# Mutating an antibody Fv against a Kyrpidia FeS cluster biogenesis domain-containing protein

Target sequence: MTVSPEARRYILDLARAEERPWHGVRLQVIPGCGGLRFILSLDDPRPGDTEITASELTILADPFSATFLDELVVDYSAEEDDLTFRHPDSFGSSC

Starting Fv: VH: QVQLQESGGDLVKPGGSLRLSCAASGFIISYQAMNWVRQAPGKGLEWLSSISRLGDTINYADSVKGRFTISRDNAKNSLYLQMNSLRAEDTAVYYCARLKYKRFVRFIKAYWGQGTLVTVSS VL: QSALTQPPSASGSPGQSVTISCTGTSSDVIDSDYVSWYQQHPGKAPKLMIYEVDKRPSGVPDRFSGSKSGNTASLTVSGLQAEDEADYFCSSLAGSRKFVFGGGTKLTVL

The two are predicted to dock like this:
């Protein structure tokens, strides 16, 4: 999993607005319209999770979502003011 | 709880200028995308402007483009709206807001301020 | 100006269900997962009731639900209570960080 420095800063800046404690950033992969949907949330570890470090972020993923981590690239778009996700098995633009 | 507080609303004459400020309590608005939205008396909501977390991307509604300037001071955790060439149709309650529009980040919440009244009349 | 069309009013009796529609005039709603619904009582700031078409923020009762079909989003309020009497606005993302709001619907509880 690759998280760009810009994406890392963006995620941390958004997470700092939340006042409750969190352990890591959960990546969820959901089958959706035209392909795969990638969703980030703040969470604690759950049974069966894969936990990795990417660009100094603690990443949590369930067993299904974890199968996508190795080739996932997370970047930031200044034009959209949002994250972008690239993966070989995705169907192009996210929904 | 999180509260956004606008200030600087006043009675002004047409052609005048006014500067609105927005301050937060209960969370940090620095490095967050922020918006201004207004509501004329008895009318619906009108989005006016957005500014990205670092201030490098700014958008305006056509109704205010060229007359209003959004800005931020992240060191002071503050959002501003400079309003020039005011018209009677600019009379409204003005809200600062964090609108929920992120597709991939689920922990983002929407917040609205209490509003500040701007009245433009002769 | 409203790229999102709502009925100006809706009504129902206590305990009934009411559905408020929000229809895009330029296909803005059908292409976005960012349909939101706001409740506004007189003199108060808008309160987010539904985001991402059908999701409720923490603290919003489950009698508020959202859906989308084609170019129309819907807010359903079931088990109507007197405190549900308010103005309701839909919103959507219209391009990069540009937002649009519906004209609003005044819900009356009879």
């Amino acid at each position: 999993m690759t998280v760009s420095p810009e994406a890392r800063r963006y995620i941390l800046d958004l997470a700092r607005a939340e006042e409750r404690p969190w352990h890591g950033v959960r990546l969820q992969v959901i089958p959706g319209c035209g392909g795969l949907r990638f969703i980030l949330s703040l969470d604690d570890p759950r049974p069966g999770d894969t936990e990795i470090t990417a660009s100094e972020l603690t990443i949590l993923a369930d067993p299904f979502s974890a199968t996508f981590l190795d080739e996932l690239v997370v970047d930031y778009s200044a034009e959209e003011d949002d994250l972008t996700f690239r993966h070989p098995d995705s169907f192009g633009s996210s929904c | 709880q999180v509260q956004l507080q606008e200030s600087g609303g006043d009675l002004v004459k047409p052609g005048g200028s006014l500067r609105l400020s927005c301050a937060a309590s209960g969370f940090i608005i620095s490095y967050q995308a922020m918006n201004w939205v207004r509501q004329a008396p008895g009318k619906g909501l009108e989005w006016l402007s957005s500014i990205s977390r670092l201030g490098d991307t700014i958008n305006y509604a056509d109704s205010v483009k060229g007359r209003f300037t959004i800005s931020r001071d992240n060191a002071k955790n503050s959002l501003y709206l400079q309003m020039n060439s005011l018209r009677a149709e600019d009379t409204a309650v003005y809200y600062c807001a964090r609108l929920k529009y992120k597709r991939f980040v689920r922990f983002i919440k929407a917040y609205w301020g209490q509003g500040t009244l701007v009245t433009v009349s002769s | 100006q409203s790229a999102l069309t709502q009925p100006p009013s809706a009504s129902g009796s206590p305990g009934q269900s009411v559905t408020i529609s929000c229809t895009g005039t330029s296909s803005d709603v059908i292409d976005s997962d960012y349909v939101s619904w706001y409740q506004q009582h007189p003199g108060k700031a808008p309160k987010l009731m539904i985001y991402e078409v059908d999701k409720r923020p923490s603290g919003v009762p489950d009698r508020f639900s959202g859906s989308k079909s084609g170019n129309t989003a819907s807010l359903t309020v079931s088990g109507l209570q007197a405190e549900d009497e308010a103005d309701y606005f839909c919103s959507s993302l219209a391009g990069s960080r540009k937002f649009v709001f519906g004209g609003g619907t005044k819900l009356t509880v009879l």

The site on this Kyrpidia protein spans a helix carrying Tyr10, Asp13 and Leu14, strand segments Arg37–Ser41 and Asp81–Phe85, and neighbouring acidic loops. The starting Fv engages it mainly through CDR-H3, which pairs backbone to backbone with target Leu40.

HC and LC mark the antibody's heavy and light chains, each numbered sequentially; residues without either prefix belong to the target. Each candidate is built on, and compared with, the incumbent, the best design so far. All structures and binding outcomes here come from computation rather than experiment.

## 1. HC I28D + LC Y34W

Interaction with the target is predicted to be essentially unaffected. Neither original residue, in CDR-H1 or CDR-L1, holds a steady target contact. HC Asp28 makes none either, and LC Trp34 only grazes Arg37. Elsewhere, HC Arg53 reaches Tyr76 and LC Asp33 forms a salt bridge with Arg37, without evident benefit. The starting design remains the incumbent.

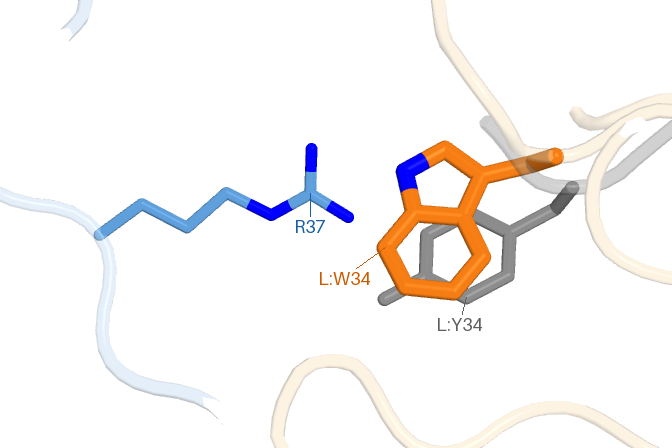
LC Y34W near target Arg37, with the old binder laid onto the new pose, the old side chain gray, the new one orange and the target blue. Throughout, dashed lines are the polar contacts of just the one model drawn; the description keeps to bonds found in a majority of the models.

## 2. HC F104N

This variant is predicted to bind more strongly. In CDR-H3, HC Phe104 lies against Asp82, Leu83, Phe85 and Ser94. Asparagine retains the Phe85 contact and the backbone pairing with Leu40, and adds a hydrogen bond to the Phe38 backbone. The HC Arg103 backbone also gains a bond to Arg37. A compact amide appears to suit these exposed strand backbones better than an aromatic ring. The candidate becomes the incumbent.

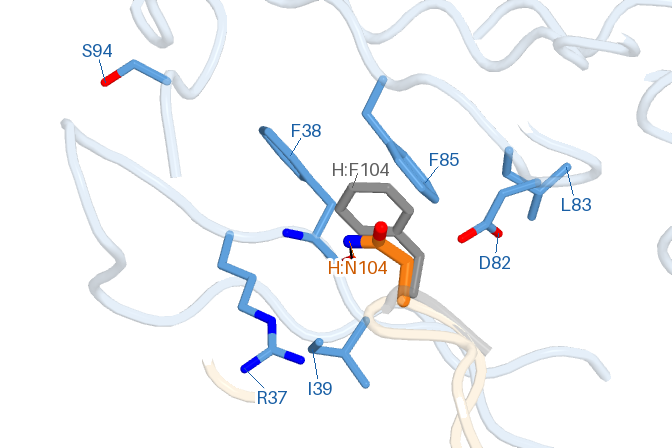
HC F104N among target Arg37, Phe38, Asp82, Leu83 and Phe85.

## 3. HC Y101K + LC R97S

With these mutations, the incumbent is expected to be by far the better binder. HC Tyr101 in CDR-H3 hydrogen-bonds to Asp81, while LC Arg97 in CDR-L3 contacts Asp81 and bonds to the backbone of Glu79 and Glu80. The candidate cannot be placed reliably on the target. Losing both holds on this acidic stretch is a plausible cause, though their contributions cannot be separated.

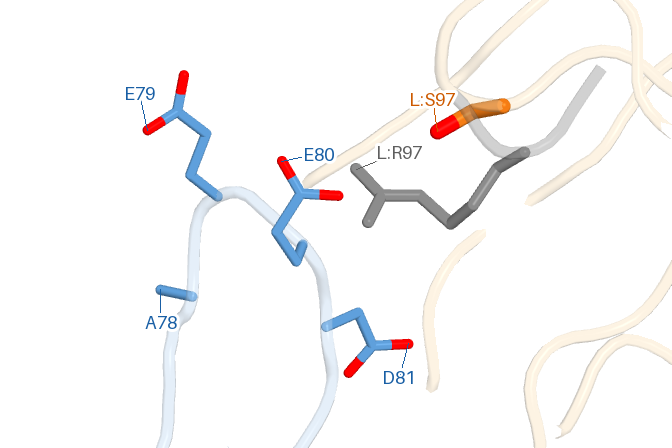
LC R97S beside target Glu79, Glu80 and Asp81, with the variant laid onto the earlier design's pose.

## 4. HC R98K + HC F107Y

Introduced into CDR-H3, this pair gives a predicted affinity that is severely compromised. HC Arg98 only brushes Ala17, whereas HC Phe107 nestles among Leu14, Ala15, Leu40, Ser41 and Leu42. No dependable complex emerges for the candidate. An added hydroxyl may fit poorly in that largely nonpolar patch, or lysine may support the loop less well than arginine.

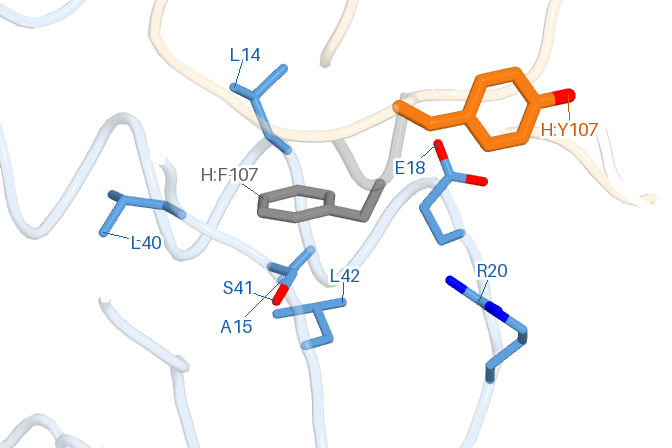
HC F107Y near target Leu14, Ala15, Leu40 and Leu42, with the variant laid onto the earlier design's pose.

## 5. HC N104Y + LC D33N

Edited this way, the Fv is expected to bind less strongly. HC Tyr104 keeps the Leu40 pairing and rests against Asp82 and Phe85, but lacks asparagine's bond to the Phe38 backbone. Arg37 loses its hydrogen bond with HC Arg103 and its salt bridge with LC Glu52. LC position 33 has no stable contact before or after, so the returning aromatic ring is the likelier cause. The incumbent stays.

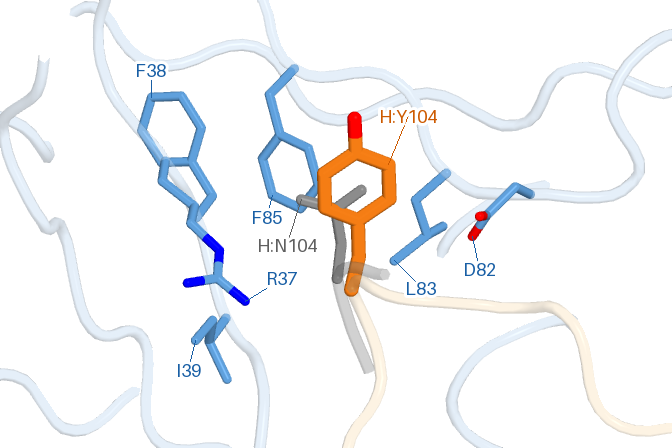
HC N104Y among target Arg37, Phe38, Asp82 and Phe85.

## 6. HC Y31W

This mutation seems to hurt modelled binding. HC Tyr31 in CDR-H1 lies against Asp13 and Arg16 on the helix and hydrogen-bonds to Arg16. Tryptophan keeps the packing but not the bond. The HC Arg53 salt bridge with Asp13 and the HC Tyr101 bond to Asp81 also disappear, suggesting that the larger ring unsettles its neighbours. The mutation is not kept.

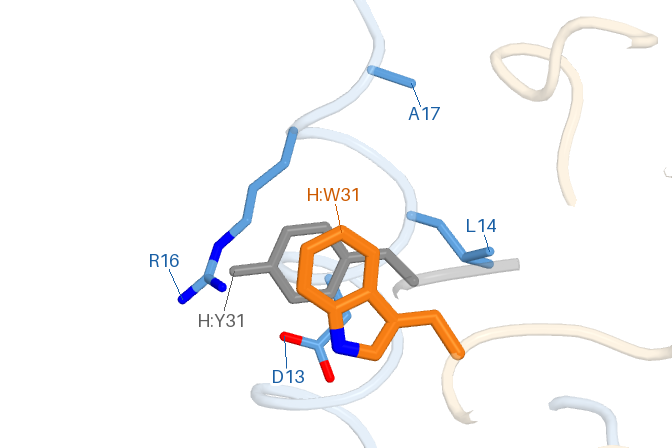
HC Y31W against target Asp13 and Arg16.

## 7. HC Y31E + HC N104K

Under this variant, interaction with the target is predicted to be disfavoured. HC Glu31 gives up Arg16 and places a negative charge beside Asp13. HC Lys104 keeps the Leu40 pairing but bonds to the backbone of Leu83 instead of Phe38. HC Lys102 loses its bond to Tyr10 and its salt bridge with Asp81, and HC Arg103 releases Arg37. Charge repulsion, a displaced CDR-H3 or both could be responsible. The incumbent stays.

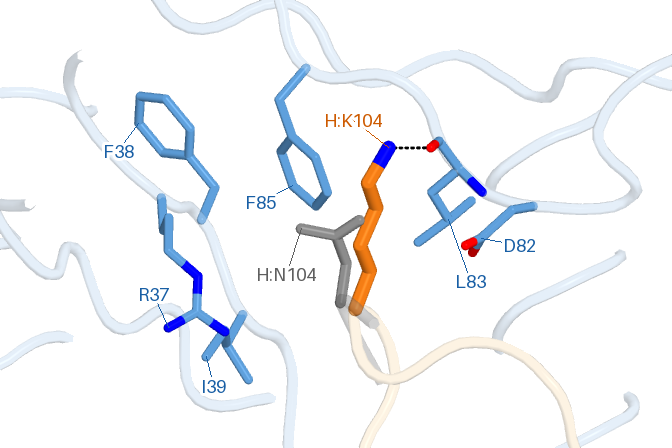
HC N104K among target Phe38, Asp82, Leu83 and Phe85.

## 8. HC Y31R

This variant is predicted to bind about as strongly as the incumbent, which is retained. HC Arg31 still lies against Asp13, but loses the Arg16 contacts and approaches the like-charged Arg9. The tyrosine's hydrogen bond to Arg16 therefore looks dispensable, and its loss alone is unlikely to explain the tryptophan and glutamate results.

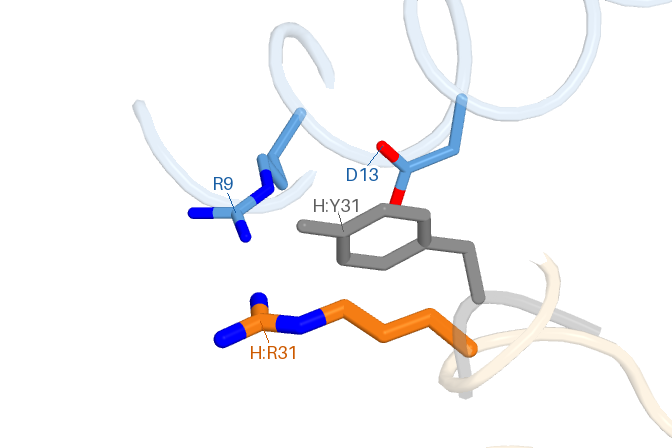
HC Y31R near target Arg9 and Asp13, with the old binder laid onto the new pose.

## 9. HC R103K

If this mutation goes ahead, the incumbent is expected to be the better binder. Both residues bond to Arg37 through their CDR-H3 backbone, and both carry a positive charge. The only contact lost is a bond from LC Arg97 to the Glu79 backbone, so the contacts offer little explanation. Arginine is retained.

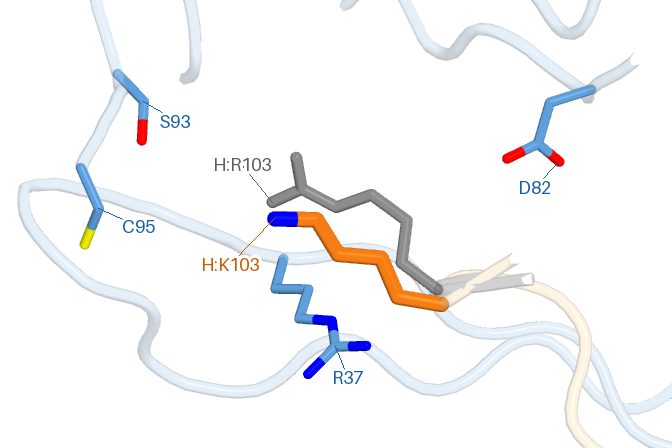
HC R103K near target Arg37 and Asp82.

## 10. HC I108K + HC Y111A

Together these CDR-H3 mutations give a predicted affinity that is greatly reduced. HC Ile108 sits against Leu14, while HC Tyr111 has no lasting target contact. The candidate's position on the target is uncertain. Lysine brings charge to a hydrophobic contact, and alanine may remove support at the base of the loop; either could account for the result.

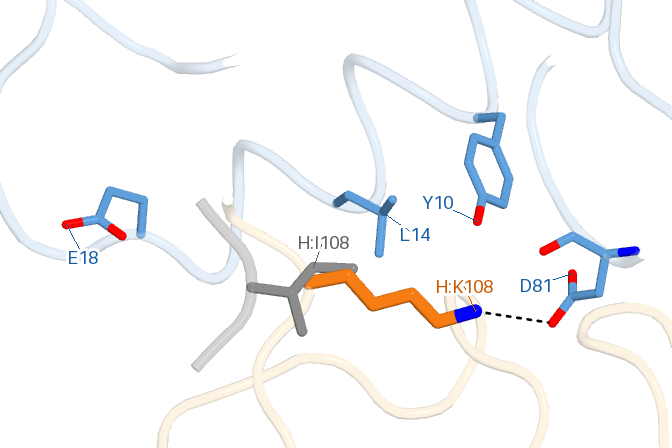
HC I108K near target Tyr10, Leu14 and Glu18.

## 11. HC F27W + HC R53W

With this pair, the Fv is expected to bind far less strongly. HC Phe27 in CDR-H1 only skims Ala17, while HC Arg53 in CDR-H2 lies against Tyr10 and forms a salt bridge with Asp13. The candidate yields no trustworthy binding arrangement. Tryptophan cannot replace that charge pairing, although added bulk at HC position 27 may also distort CDR-H1.

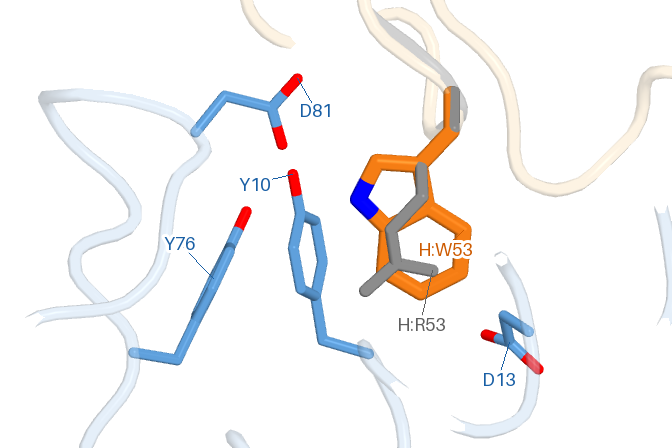
HC R53W near target Tyr10, Asp13, Tyr76 and Asp81, with the variant laid onto the earlier design's pose.

## 12. HC R98K + LC E52W

These mutations seem to hurt modelled binding badly. HC Arg98 has only a marginal contact with Ala17, and LC Glu52 in CDR-L2 forms a salt bridge with Arg37 that tryptophan cannot make. The complex is again unresolved. HC R98K is shared with candidate 4, which casts suspicion on it, but neither candidate tests it alone.

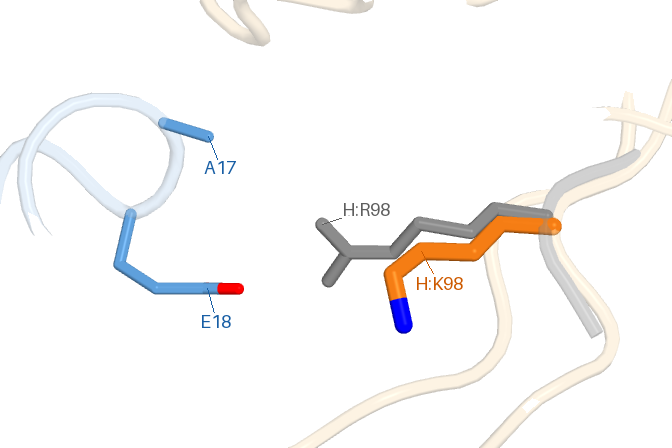
HC R98K near target Ala17 and Glu18, with the variant laid onto the earlier design's pose.

## 13. HC F107G + HC K109E

Under this variant, interaction with the target is predicted to be favoured. HC Gly107 abandons phenylalanine's hydrophobic patch and only grazes Arg20, while HC Glu109 loses lysine's faint contact with Glu18. HC Arg53 gains a hydrogen bond to Tyr76 and a salt bridge with Asp81, and HC Tyr101 settles against Asp81. The contacts of HC Ile108 with Leu14 and LC Glu52 with Arg37 lapse.

A smaller, more flexible residue may let CDR-H3 reseat, but neither mutation can be credited individually. Both enter the new incumbent.

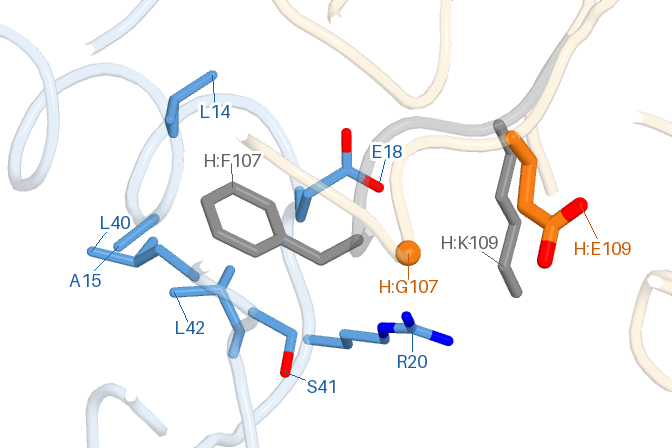
HC F107G + HC K109E near target Leu14, Glu18, Arg20 and Leu42.

## 14. HC K100R + HC V105T

This variant is predicted to bind much more strongly. In CDR-H3, HC Val105 makes nonpolar contacts with Leu14 and Leu83. Threonine keeps Leu14, adds packing against Tyr10, and hydrogen-bonds to Tyr10 and Asp82, with its backbone also engaging Asp82. HC Ile108 regains Leu14, and LC Glu52 regains Arg37.

HC position 100 has no steady contact with either side chain. Threonine, valine-sized but able to satisfy nearby polar groups, is thus the likelier contributor, though it is not tested alone. The candidate becomes the incumbent.

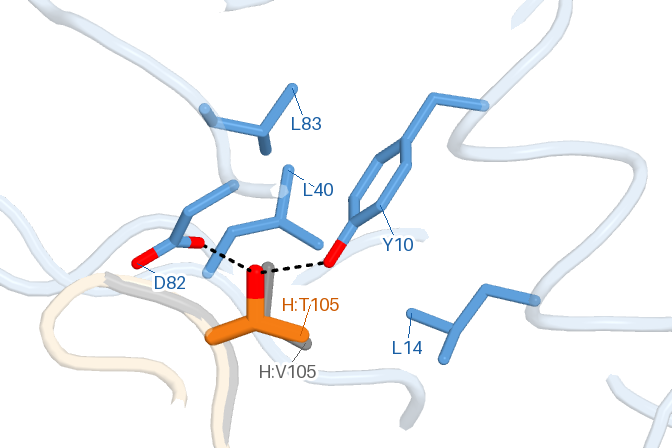
HC V105T among target Tyr10, Leu14, Asp82 and Leu83.

## 15. HC Q32Y + HC G107L

Against this candidate, the incumbent is expected to remain the better binder. In CDR-H1, HC Tyr32 lies against Leu14 and Ala17, where glutamine only brushes Leu14. HC Leu107 refills the patch at Leu14, Ser41 and Leu42. However, HC Ile28 loses its backbone pairing with Ala17, and HC Arg98 loses its salt bridge with Glu18. Bulk at either position may push the Fv away from the end of the helix.

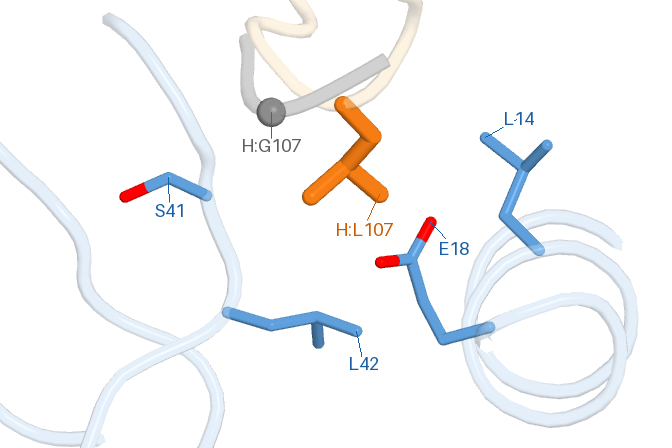
HC G107L against target Leu14, Ser41 and Leu42.

## The best design and what the predictions favor

Candidate 14 is the best design, carrying HC K100R + HC F104N + HC V105T + HC F107G + HC K109E. Its interface is modelled with confidence, and its predicted binding is far better than that of the starting Fv.

Final Fv: VH: QVQLQESGGDLVKPGGSLRLSCAASGFIISYQAMNWVRQAPGKGLEWLSSISRLGDTINYADSVKGRFTISRDNAKNSLYLQMNSLRAEDTAVYYCARLRYKRNTRGIEAYWGQGTLVTVSS VL: QSALTQPPSASGSPGQSVTISCTGTSSDVIDSDYVSWYQQHPGKAPKLMIYEVDKRPSGVPDRFSGSKSGNTASLTVSGLQAEDEADYFCSSLAGSRKFVFGGGTKLTVL

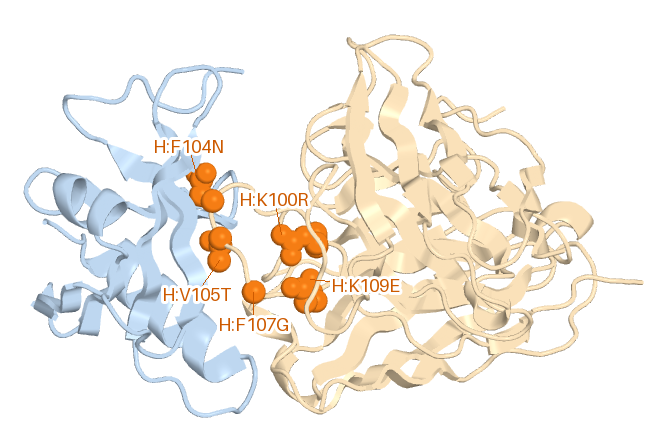
The final complex, with the target pale blue, the binder pale orange and the side chains that differ from the start as orange spheres.

The predictions favor a CDR-H3 that pairs with the Leu40 backbone through HC positions 104 and 106 and presents compact polar side chains. HC Asn104 can bond to strand backbone, at Leu83 in the final model, while HC Thr105 links Tyr10 and Asp82. Nonpolar HC Ile108 covers Leu14, and the best design leaves HC position 107 small.

Around this core, the acidic Glu79–Asp82 stretch is met by positive charges and hydrogen-bond donors: HC Arg53, HC Tyr101, HC Lys102 and LC Arg97. HC Arg98 pairs with Glu18, LC Glu52 pairs with Arg37, and HC position 31 accepts tyrosine or arginine against the helix.

Single mutations argue against tryptophan at HC 31, phenylalanine at HC 104 and lysine at HC 103. Paired mutations argue, less directly, against stripping these charged partners, placing an acid beside Asp13 or a charge against Leu14, and adding bulk at HC 32 or HC 107 at the cost of polar contacts.